Interviewer: The target is a 4'-phosphopantetheinyl transferase domain-containing protein from Bacillaceae, possibly a single domain of it: MKVFGLGVDIVDRERVERLTCKGSITCFIEKWLSTDERKYLETTTNKVELFSIIFSIKEAFIKASSGHVKLKDIKKIRVVMSEGAYSVSYDDFLKNKHCWITTNVFPNYTISSVTIVII

The starting binder is an antibody Fv: VH: QITLKESGPTLVKPTQTLTLTCTVSGFSLTEYHVHWIRQPPGKALEWLGVIFTSGGAEYNAAFMSRLTITKDNSKNQVVLTMNNMDPVDTATYYCARTGILGPLLDYWGQGTLVTVSS VL: DIQMTQSPSSLSASVGDRVTITCKASQDISNNLAWYQQKPGKAPKLLIYDAKKRYTGVPDRFSGSGYGTDFTFTISSLQPEDIATYFCQQMLDLPFTFGQGTKLEIK

Co-folded model of the target and the binder:
């Protein structure tokens, strides 16, 4: 087992609030979020927190990919919530790899770390 | 039933400080942002600022030196404070809400006319 | 700040007429435009958002179109209860900015 990459990202709550109060949110949802992530948004009451979690995981994953995954492909990064944990799906690149994800939510920011290992 | 209602003085003298309260019902200040918007007589609406669900605020740059927006989630109240009032600040003042997702000002208060004169 | 210019400033029409109001933005705002109805002494009511989407409960005689800088609001068949001032708002960025309004009267 070998570490392929590590990424950490911090998302400021105020940044998310400014994003979500602007008209570009519709375009953002269509460009950046998967169908499953949109469904999570429809069912959660804490949408700022959910956006913060999804953002920080996707950005941390891109960093951990060491240039193999670009920001333009962010919609293809599927954040999945199952059994109280987050995972990432991204076709082909993760075929022989596994992602370990840690997310911590604080009052003013969310921190996610993504570790990609080769199996 | 979703309501917003502005209250406060209707007459203010030049240089005085205006304080308006928006009291909300039918929704939580932890779930919706609240904006202050004013309309001078016969003129276009002017956006003054917003208080976010988190308690952070953003202000129109034209007013930010004399404008403060605060809230108390437990009292369902949002408070606008505007210093150094001038006759040009005579307007109907509205509070209105947007959801966390999207910029839609879907519910507005009835408005309160504030006249600034000697 | 994004400037919104609306025309005409006033309009007189008969019941059943098709009414058209235009709004121009000082920069590209894509589809980030809303239309409001405001009756005298009342708060604005949201009618149209994202340039062409009707808000919940809004009759289908109200419609919007446009993209970029040029936008149109239409009442397909004017009703007596439609007497009001109508105005646009850009919702792309803060500060939100509004058109000057069009006062609609029934002749």
């Amino acid at each position: 087992m070998k570490v392929f990459g590590l990424g950490v990202d911090i998302v400021d709550r105020e940044r998310v609030e400014r994003l979500t109060c602007k008209g570009s949110i519709t375009c953002f949802i269509e460009k950046w979020l998967s169908t499953d992530e949109r469904k999570y948004l429809e069912t959660t009451t804490n949408k700022v927190e959910l956006f913060s979690i999804i953002f920080s995981i996707k950005e941390a994953f891109i960093k951990a990919s060491s240039g193999h995954v670009k920001l333009k492909d962010i919609k293809k990064i599927r954040v999945v919530m199952s059994e109280g944990a987050y995972s990432v799906s991204y076709d082909d690149f993760l075929k022989n790899k596994h992602c370990w994800i840690t997310t911590n939510v604080f009052p003013n920011y969310t921190i996610s770390s993504v570790t990609i290992v080769i199996i | 039933q979703i309501t917003l209602k502005e209250s406060g003085p209707t007459l203010v003298k030049p240089t005085q400080t205006l304080t308006l309260t928006c009291t909300v019902s039918g929704f939580s200040l932890t779930e919706y942002h609240v904006h202050w918007i004013r309309q001078p007589p016969g003129k276009a609406l002017e956006w003054l600022g917003v208080i976010f669900t988190s308690g952070g605020a953003e202000y129109n740059a034209a007013f930010m030196s004399r404008l403060t927006i605060t809230k108390d989630n437990s009292k369902n109240q949002v408070v606008l404070t505007m210093n150094n009032m001038d006759p040009v600040d005579t307007a109907t003042y509205y509070c209105a809400r947007t959801g966390i997702l999207g910029p839609l000002l879907d519910y507005w208060g009835q408005g309160t006319l504030v006249t600034v004169s000697s | 700040d994004i400037q919104m210019t609306q025309s005409p400033s006033s309009l007189s029409a008969s019941v059943g007429d098709r009414v058209t109001i235009t709004c121009k933005a000082s920069q590209d705002i894509s589809n980030n435009l809303a239309w409001y109805q405001q009756k005298p002494g009342k708060a604005p009511k949201l009618l149209i958002y994202d340039a062409k989407k009707r808000y919940t409960g809004v009759p289908d005689r109200f419609s919007g179109s446009g993209y970029g800088t040029d936008f149109t609001f239409t009442i397909s068949s004017l009703q007596p209860e439609d007497i009001a001032t109508y105005f646009c708002q850009q919702m792309l960025d803060l500060p939100f900015t509004f058109g000057q309004g069009t006062k609609l009267e029934i002749k």

Where do they meet?

Designer: At a largely helical patch with a loop at K22 and G23. All structures and binding outcomes here come from computation, not measurement. I label antibody residues heavy or light, leave target residues unlabelled, and number each chain sequentially.

CDR-H1 and CDR-H2 gather around E17. CDR-H3 hydrogen-bonds to T20 and reaches the hydrophobic I25, I29 and F51, while the light chain covers C21 through G23.

Interviewer: What about a candidate combining heavy G102→L, heavy P103→N and light L94→D?

Designer: Originally, the glycine shares a backbone hydrogen bond with T20, the proline rests against K22 and G23, and the leucine touches C21. The combination is computed to be unfavorable, so the starting design remains the incumbent, our best so far. No reliable bound arrangement emerges. Replacing glycine and proline may reshape CDR-H3, and aspartate may suit C21 poorly, but these effects cannot be separated.

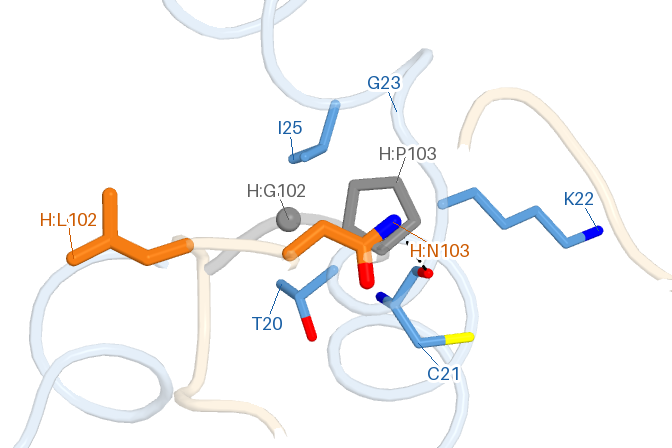
Heavy G102→L and P103→N near target T20 to G23 and I25, with old side chains gray, new ones orange and target residues blue. Throughout, dashed lines are the polar contacts of just the one model drawn; the text goes by what most predictions agree on, which may be fewer bonds.

Interviewer: And light N32→F?

Designer: This CDR-L1 asparagine touches G23. The mutation is computed to be favorable and joins the incumbent. Phenylalanine covers both G23 and S24, and heavy L101 reaches L41, although CDR-H3's backbone bonds to T20 and light D93's salt bridge to K22 disappear. The ring's broader surface may help in this setting.

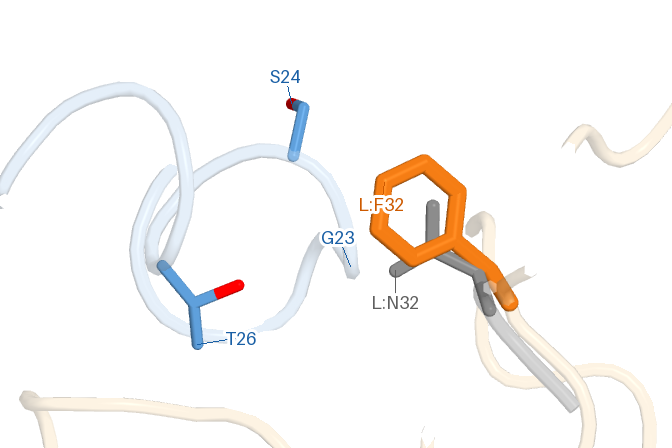
Light N32→F beside target G23, S24 and T26.

Interviewer: What does heavy T53→R do?

Designer: The threonine, in CDR-H2, only grazes V48. Arginine is computed to be strongly unfavorable and is dropped. The antibody cannot be placed with confidence, so contacts offer no explanation, though a long, charged side chain may be hard to accommodate.

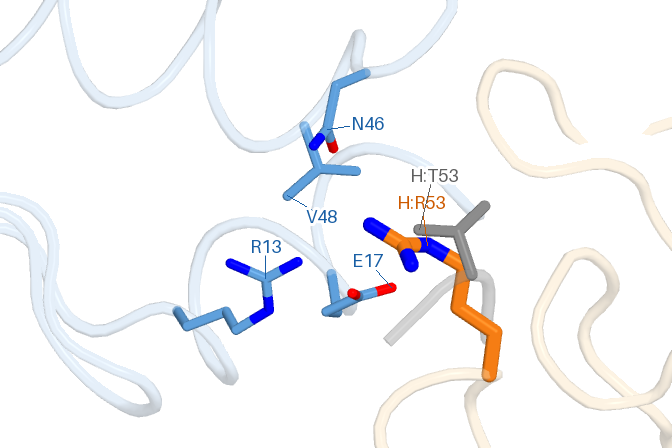
Heavy T53→R with target R13, E17, N46 and V48.

Interviewer: How about heavy H33→Y, I100→V and L101→F together?

Designer: In the incumbent, the CDR-H1 histidine hydrogen-bonds to T20. In CDR-H3, the isoleucine meets T20 and K47, and the leucine meets I29, L41 and E42. This candidate is computed to be favorable, and all three mutations carry forward.

Tyrosine keeps the T20 bond and adds contact with E17 and C21. Valine adds V48, and CDR-H3's backbone bonds to T20 return. Phenylalanine nestles among T20, I25, I29, L41, K47 and F51. Filling that largely hydrophobic pocket plausibly helps, but this candidate cannot credit any single mutation.

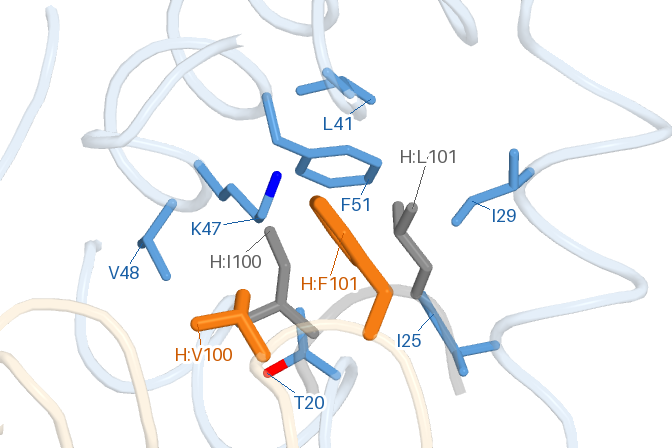
Heavy I100→V and L101→F among target T20, I25, I29, L41, K47, V48 and F51.

Interviewer: What happens with heavy T53→R on this background?

Designer: The threonine now hydrogen-bonds to R13. Its replacement is computed to be unfavorable, so threonine stays. Arginine forms a salt bridge with E17 but sits close to the positive R13, and heavy Y33 loses its T20 bond. Repulsion may outweigh the new pairing.

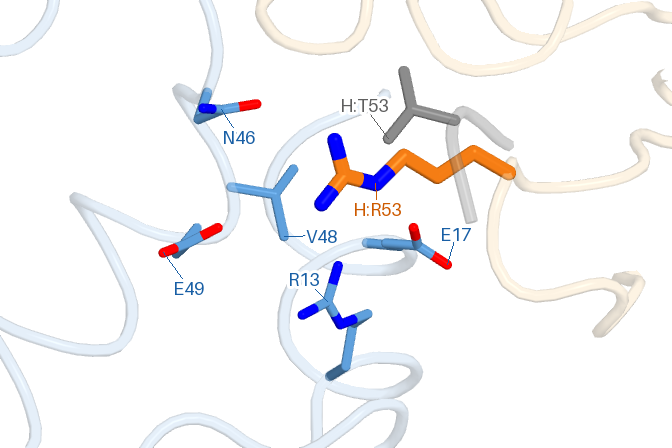
Heavy T53→R near target R13, E17, N46, V48 and E49.

Interviewer: And heavy F52→I?

Designer: This CDR-H2 ring lies against E17, R18 and C21. The computed result is unfavorable, leaving the incumbent in place. Isoleucine touches E14 and E17 instead, and heavy V100 and G102 lose their backbone bonds to T20. A branched side chain may seat the antibody differently from a flat ring.

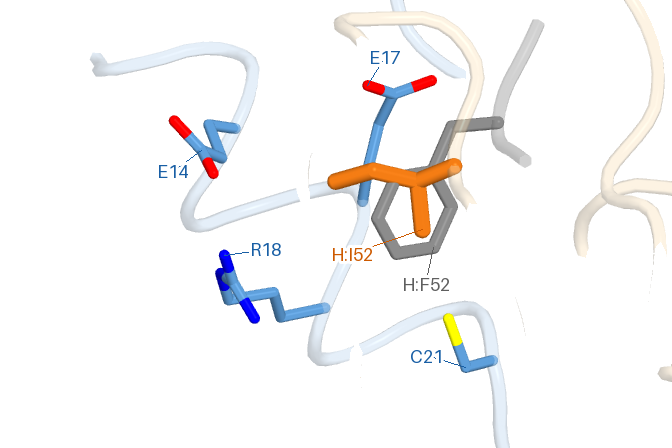
Heavy F52→I beside target E14, E17, R18 and C21.

Interviewer: What about the reversal, light F32→N?

Designer: The ring contacts G23 and S24. Reverting it is computed to be roughly neutral, and the incumbent keeps phenylalanine. Asparagine touches only G23, while heavy Y33 and T53 gain hydrogen bonds to E17, which may compensate. The ring's earlier advantage seems to depend on the rest of the interface.

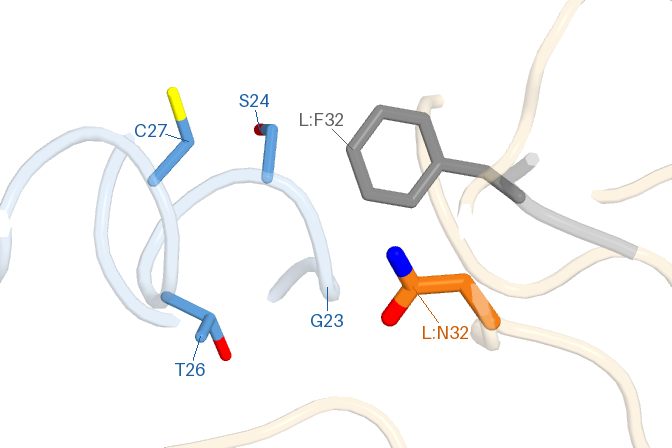
Light F32→N with target G23, S24, T26 and C27.

Interviewer: How does light L92→D fare?

Designer: This CDR-L3 leucine bonds to G23, backbone to backbone. Aspartate is computed to be favorable, giving a new incumbent. That bond persists, and the changes lie elsewhere: light D93 gains a salt bridge to R18, light L94 a backbone hydrogen bond to R18, and heavy S54 a hydrogen bond to R13. Heavy F52 loses R18 and C21. Extra negative charge may help orient the loop toward R18, although the new aspartate makes no salt bridge itself.

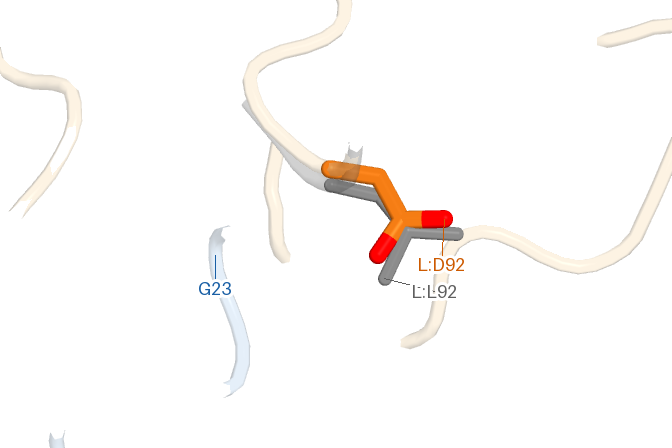
Light L92→D beside target G23.

Interviewer: And heavy T98→N?

Designer: This CDR-H3 threonine has no consistent target contact. The mutation is computed to be strongly unfavorable and is discarded. Asparagine merely brushes C21, while the backbone bonds from heavy G102 to T20 and light D92 to G23 vanish. Threonine may support the loop's shape, since its own contacts do not explain so large an effect.

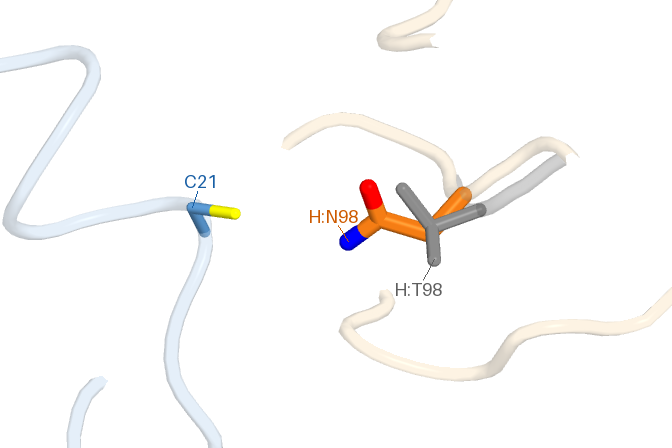
Heavy T98→N near target C21.

Interviewer: What does heavy F52→L give?

Designer: The ring now rests against E17 alone. Leucine is computed to be strongly unfavorable, so phenylalanine remains. E17 contact survives, but light D93's salt bridge to R18 goes, as do the bonds from heavy S54 to R13 and heavy G102 to T20. Hydrophobicity alone seems insufficient here, perhaps because the ring positions neighboring loops.

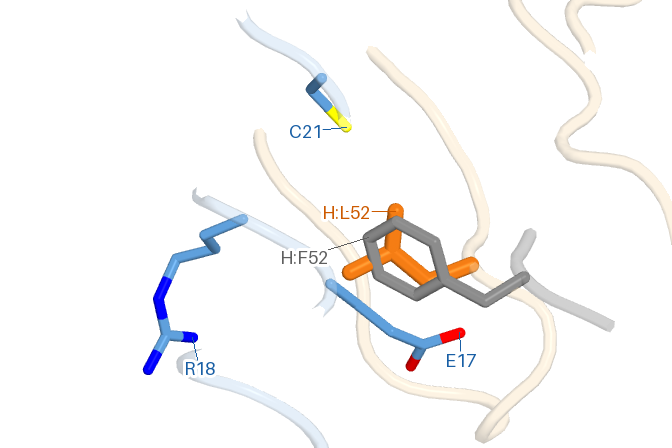
Heavy F52→L with target E17, R18 and C21.

Interviewer: Suppose heavy F52→I, G56→Y and P103→A come together?

Designer: Beforehand, the phenylalanine meets E17, the CDR-H2 glycine skims R13, and the proline contacts K22 and G23. Together, the mutations are computed to be strongly unfavorable, and none is kept. Isoleucine retains E17, tyrosine reaches E14, and alanine holds only K22. The backbone bonds of heavy G102 and light D92 to the target are lost. Altered loop shapes could be responsible, but the blame cannot be apportioned.

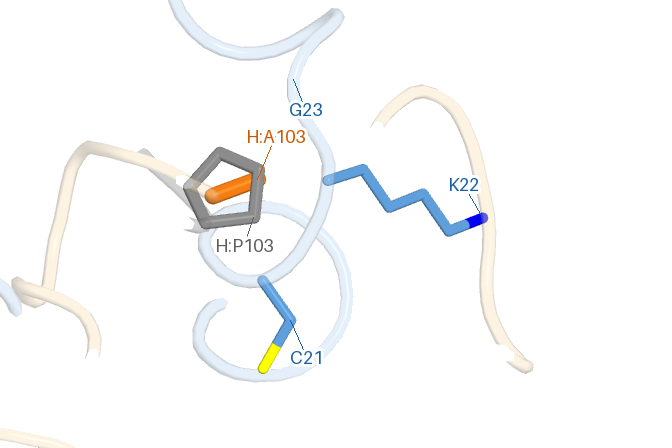
Heavy P103→A beside target C21, K22 and G23.

Interviewer: What about heavy F101→M?

Designer: The ring occupies the pocket formed by T20, I25, I29, L41, K47 and F51. The swap is computed to be unfavorable, and the incumbent stands. Methionine keeps those contacts except F51. This suggests that a rigid aromatic ring, able to meet the target's own ring, fits better than a flexible chain.

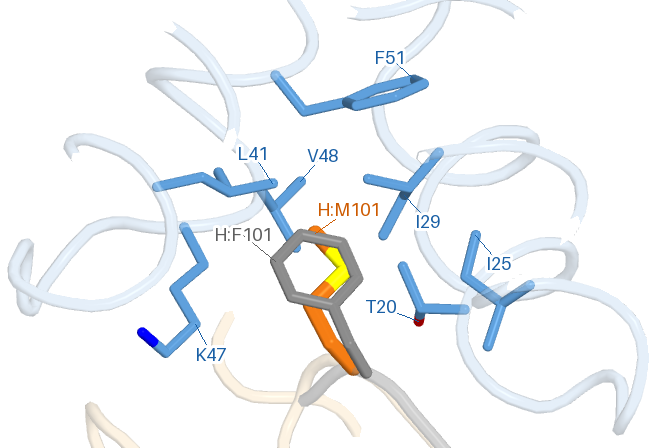
Heavy F101→M among target T20, I25, I29, L41, K47 and F51.

Interviewer: And heavy G102→A?

Designer: Glycine's backbone hydrogen-bonds to that of T20. The computed effect is about neutral, and glycine is retained. Alanine has no lasting target contact, heavy P103 shifts from K22 and G23 to I25, and heavy F52 regains C21. The T20 bond therefore appears dispensable here, which cautions against blaming other results on its loss alone.

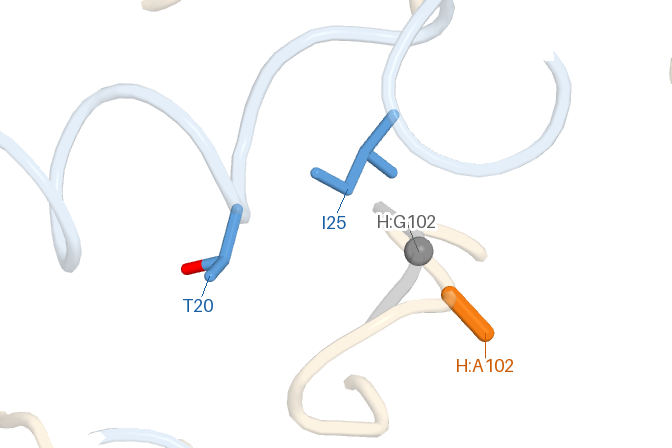
Heavy G102→A near target T20 and I25.

Interviewer: How does heavy F52→R fare?

Designer: Phenylalanine's partner is still E17. This candidate is computed to be unfavorable and is set aside. Arginine touches E17 and hydrogen-bonds to its backbone, without forming a salt bridge. Heavy S54 loses R13, and heavy V100 loses its T20 bond. Again, the ring's shape may matter more than simply touching E17.

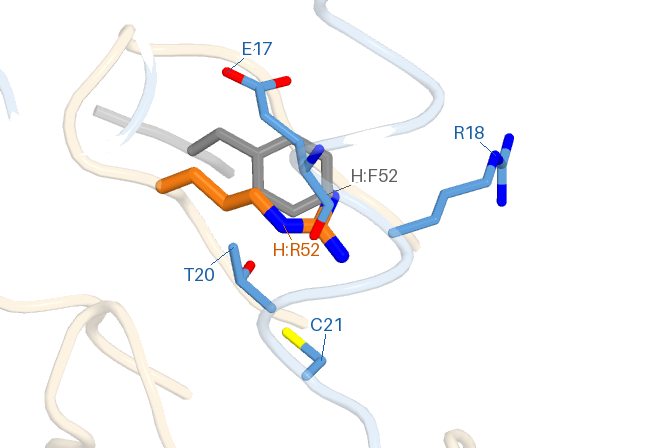
Heavy F52→R with target E17, R18, T20 and C21.

Interviewer: What about heavy F101→L with light F32→N and light D92→L?

Designer: In the incumbent, heavy F101 fills the pocket, light F32 covers G23 and S24, and light D92 bonds to G23's backbone. Restoring their starting residues is computed to be strongly unfavorable, so the incumbent holds. Heavy L101 touches only T20 and K47, and light N32 only G23. Light L92 keeps its bond and adds S24, but light D93 loses its R18 salt bridge. Since light F32→N alone is neutral on an earlier background, the emptier pocket and lost charge are likelier causes, though neither is isolated.

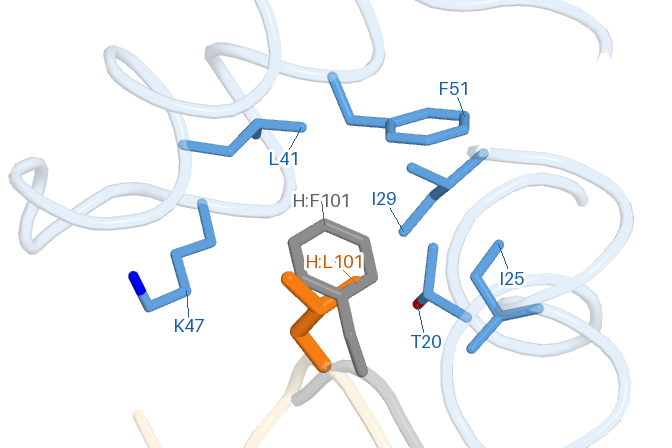
Heavy F101→L among target T20, I25, I29, L41, K47 and F51.

Interviewer: Which design is best overall?

Designer: The one carrying heavy H33→Y, I100→V and L101→F, plus light N32→F and L92→D: VH: QITLKESGPTLVKPTQTLTLTCTVSGFSLTEYYVHWIRQPPGKALEWLGVIFTSGGAEYNAAFMSRLTITKDNSKNQVVLTMNNMDPVDTATYYCARTGVFGPLLDYWGQGTLVTVSS VL: DIQMTQSPSSLSASVGDRVTITCKASQDISNFLAWYQQKPGKAPKLLIYDAKKRYTGVPDRFSGSGYGTDFTFTISSLQPEDIATYFCQQMDDLPFTFGQGTKLEIK

It is computed to be far more favorable than the start, with a confidently predicted interface.

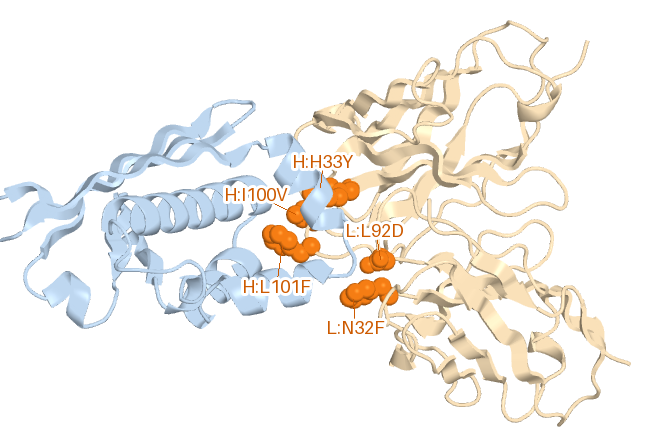
The final complex, with the target pale blue, the binder pale orange and side chains that differ from the start as orange spheres.

Interviewer: So what does this target want from a binder?

Designer: The predictions favor phenylalanine at heavy 101, filling the hydrophobic pocket as far as F51, and at heavy 52, against E17. They favor an acidic CDR-L3, with light D92 beside light D93, which pairs with R18 and K22. Heavy Y33 and V100 hydrogen-bond to T20, though they are favored only as part of a group. Heavy S54's small polar side chain suits R13 and E17, and CDR-L3's backbone holds G23.

Light 32 can take phenylalanine or asparagine, depending on background, and heavy 102 tolerates glycine or alanine. The predictions favor keeping threonine at heavy 53 and 98. They disfavor arginine at heavy 53 near R13, asparagine at heavy 98, methionine at heavy 101, and isoleucine, leucine or arginine in place of the ring at heavy 52.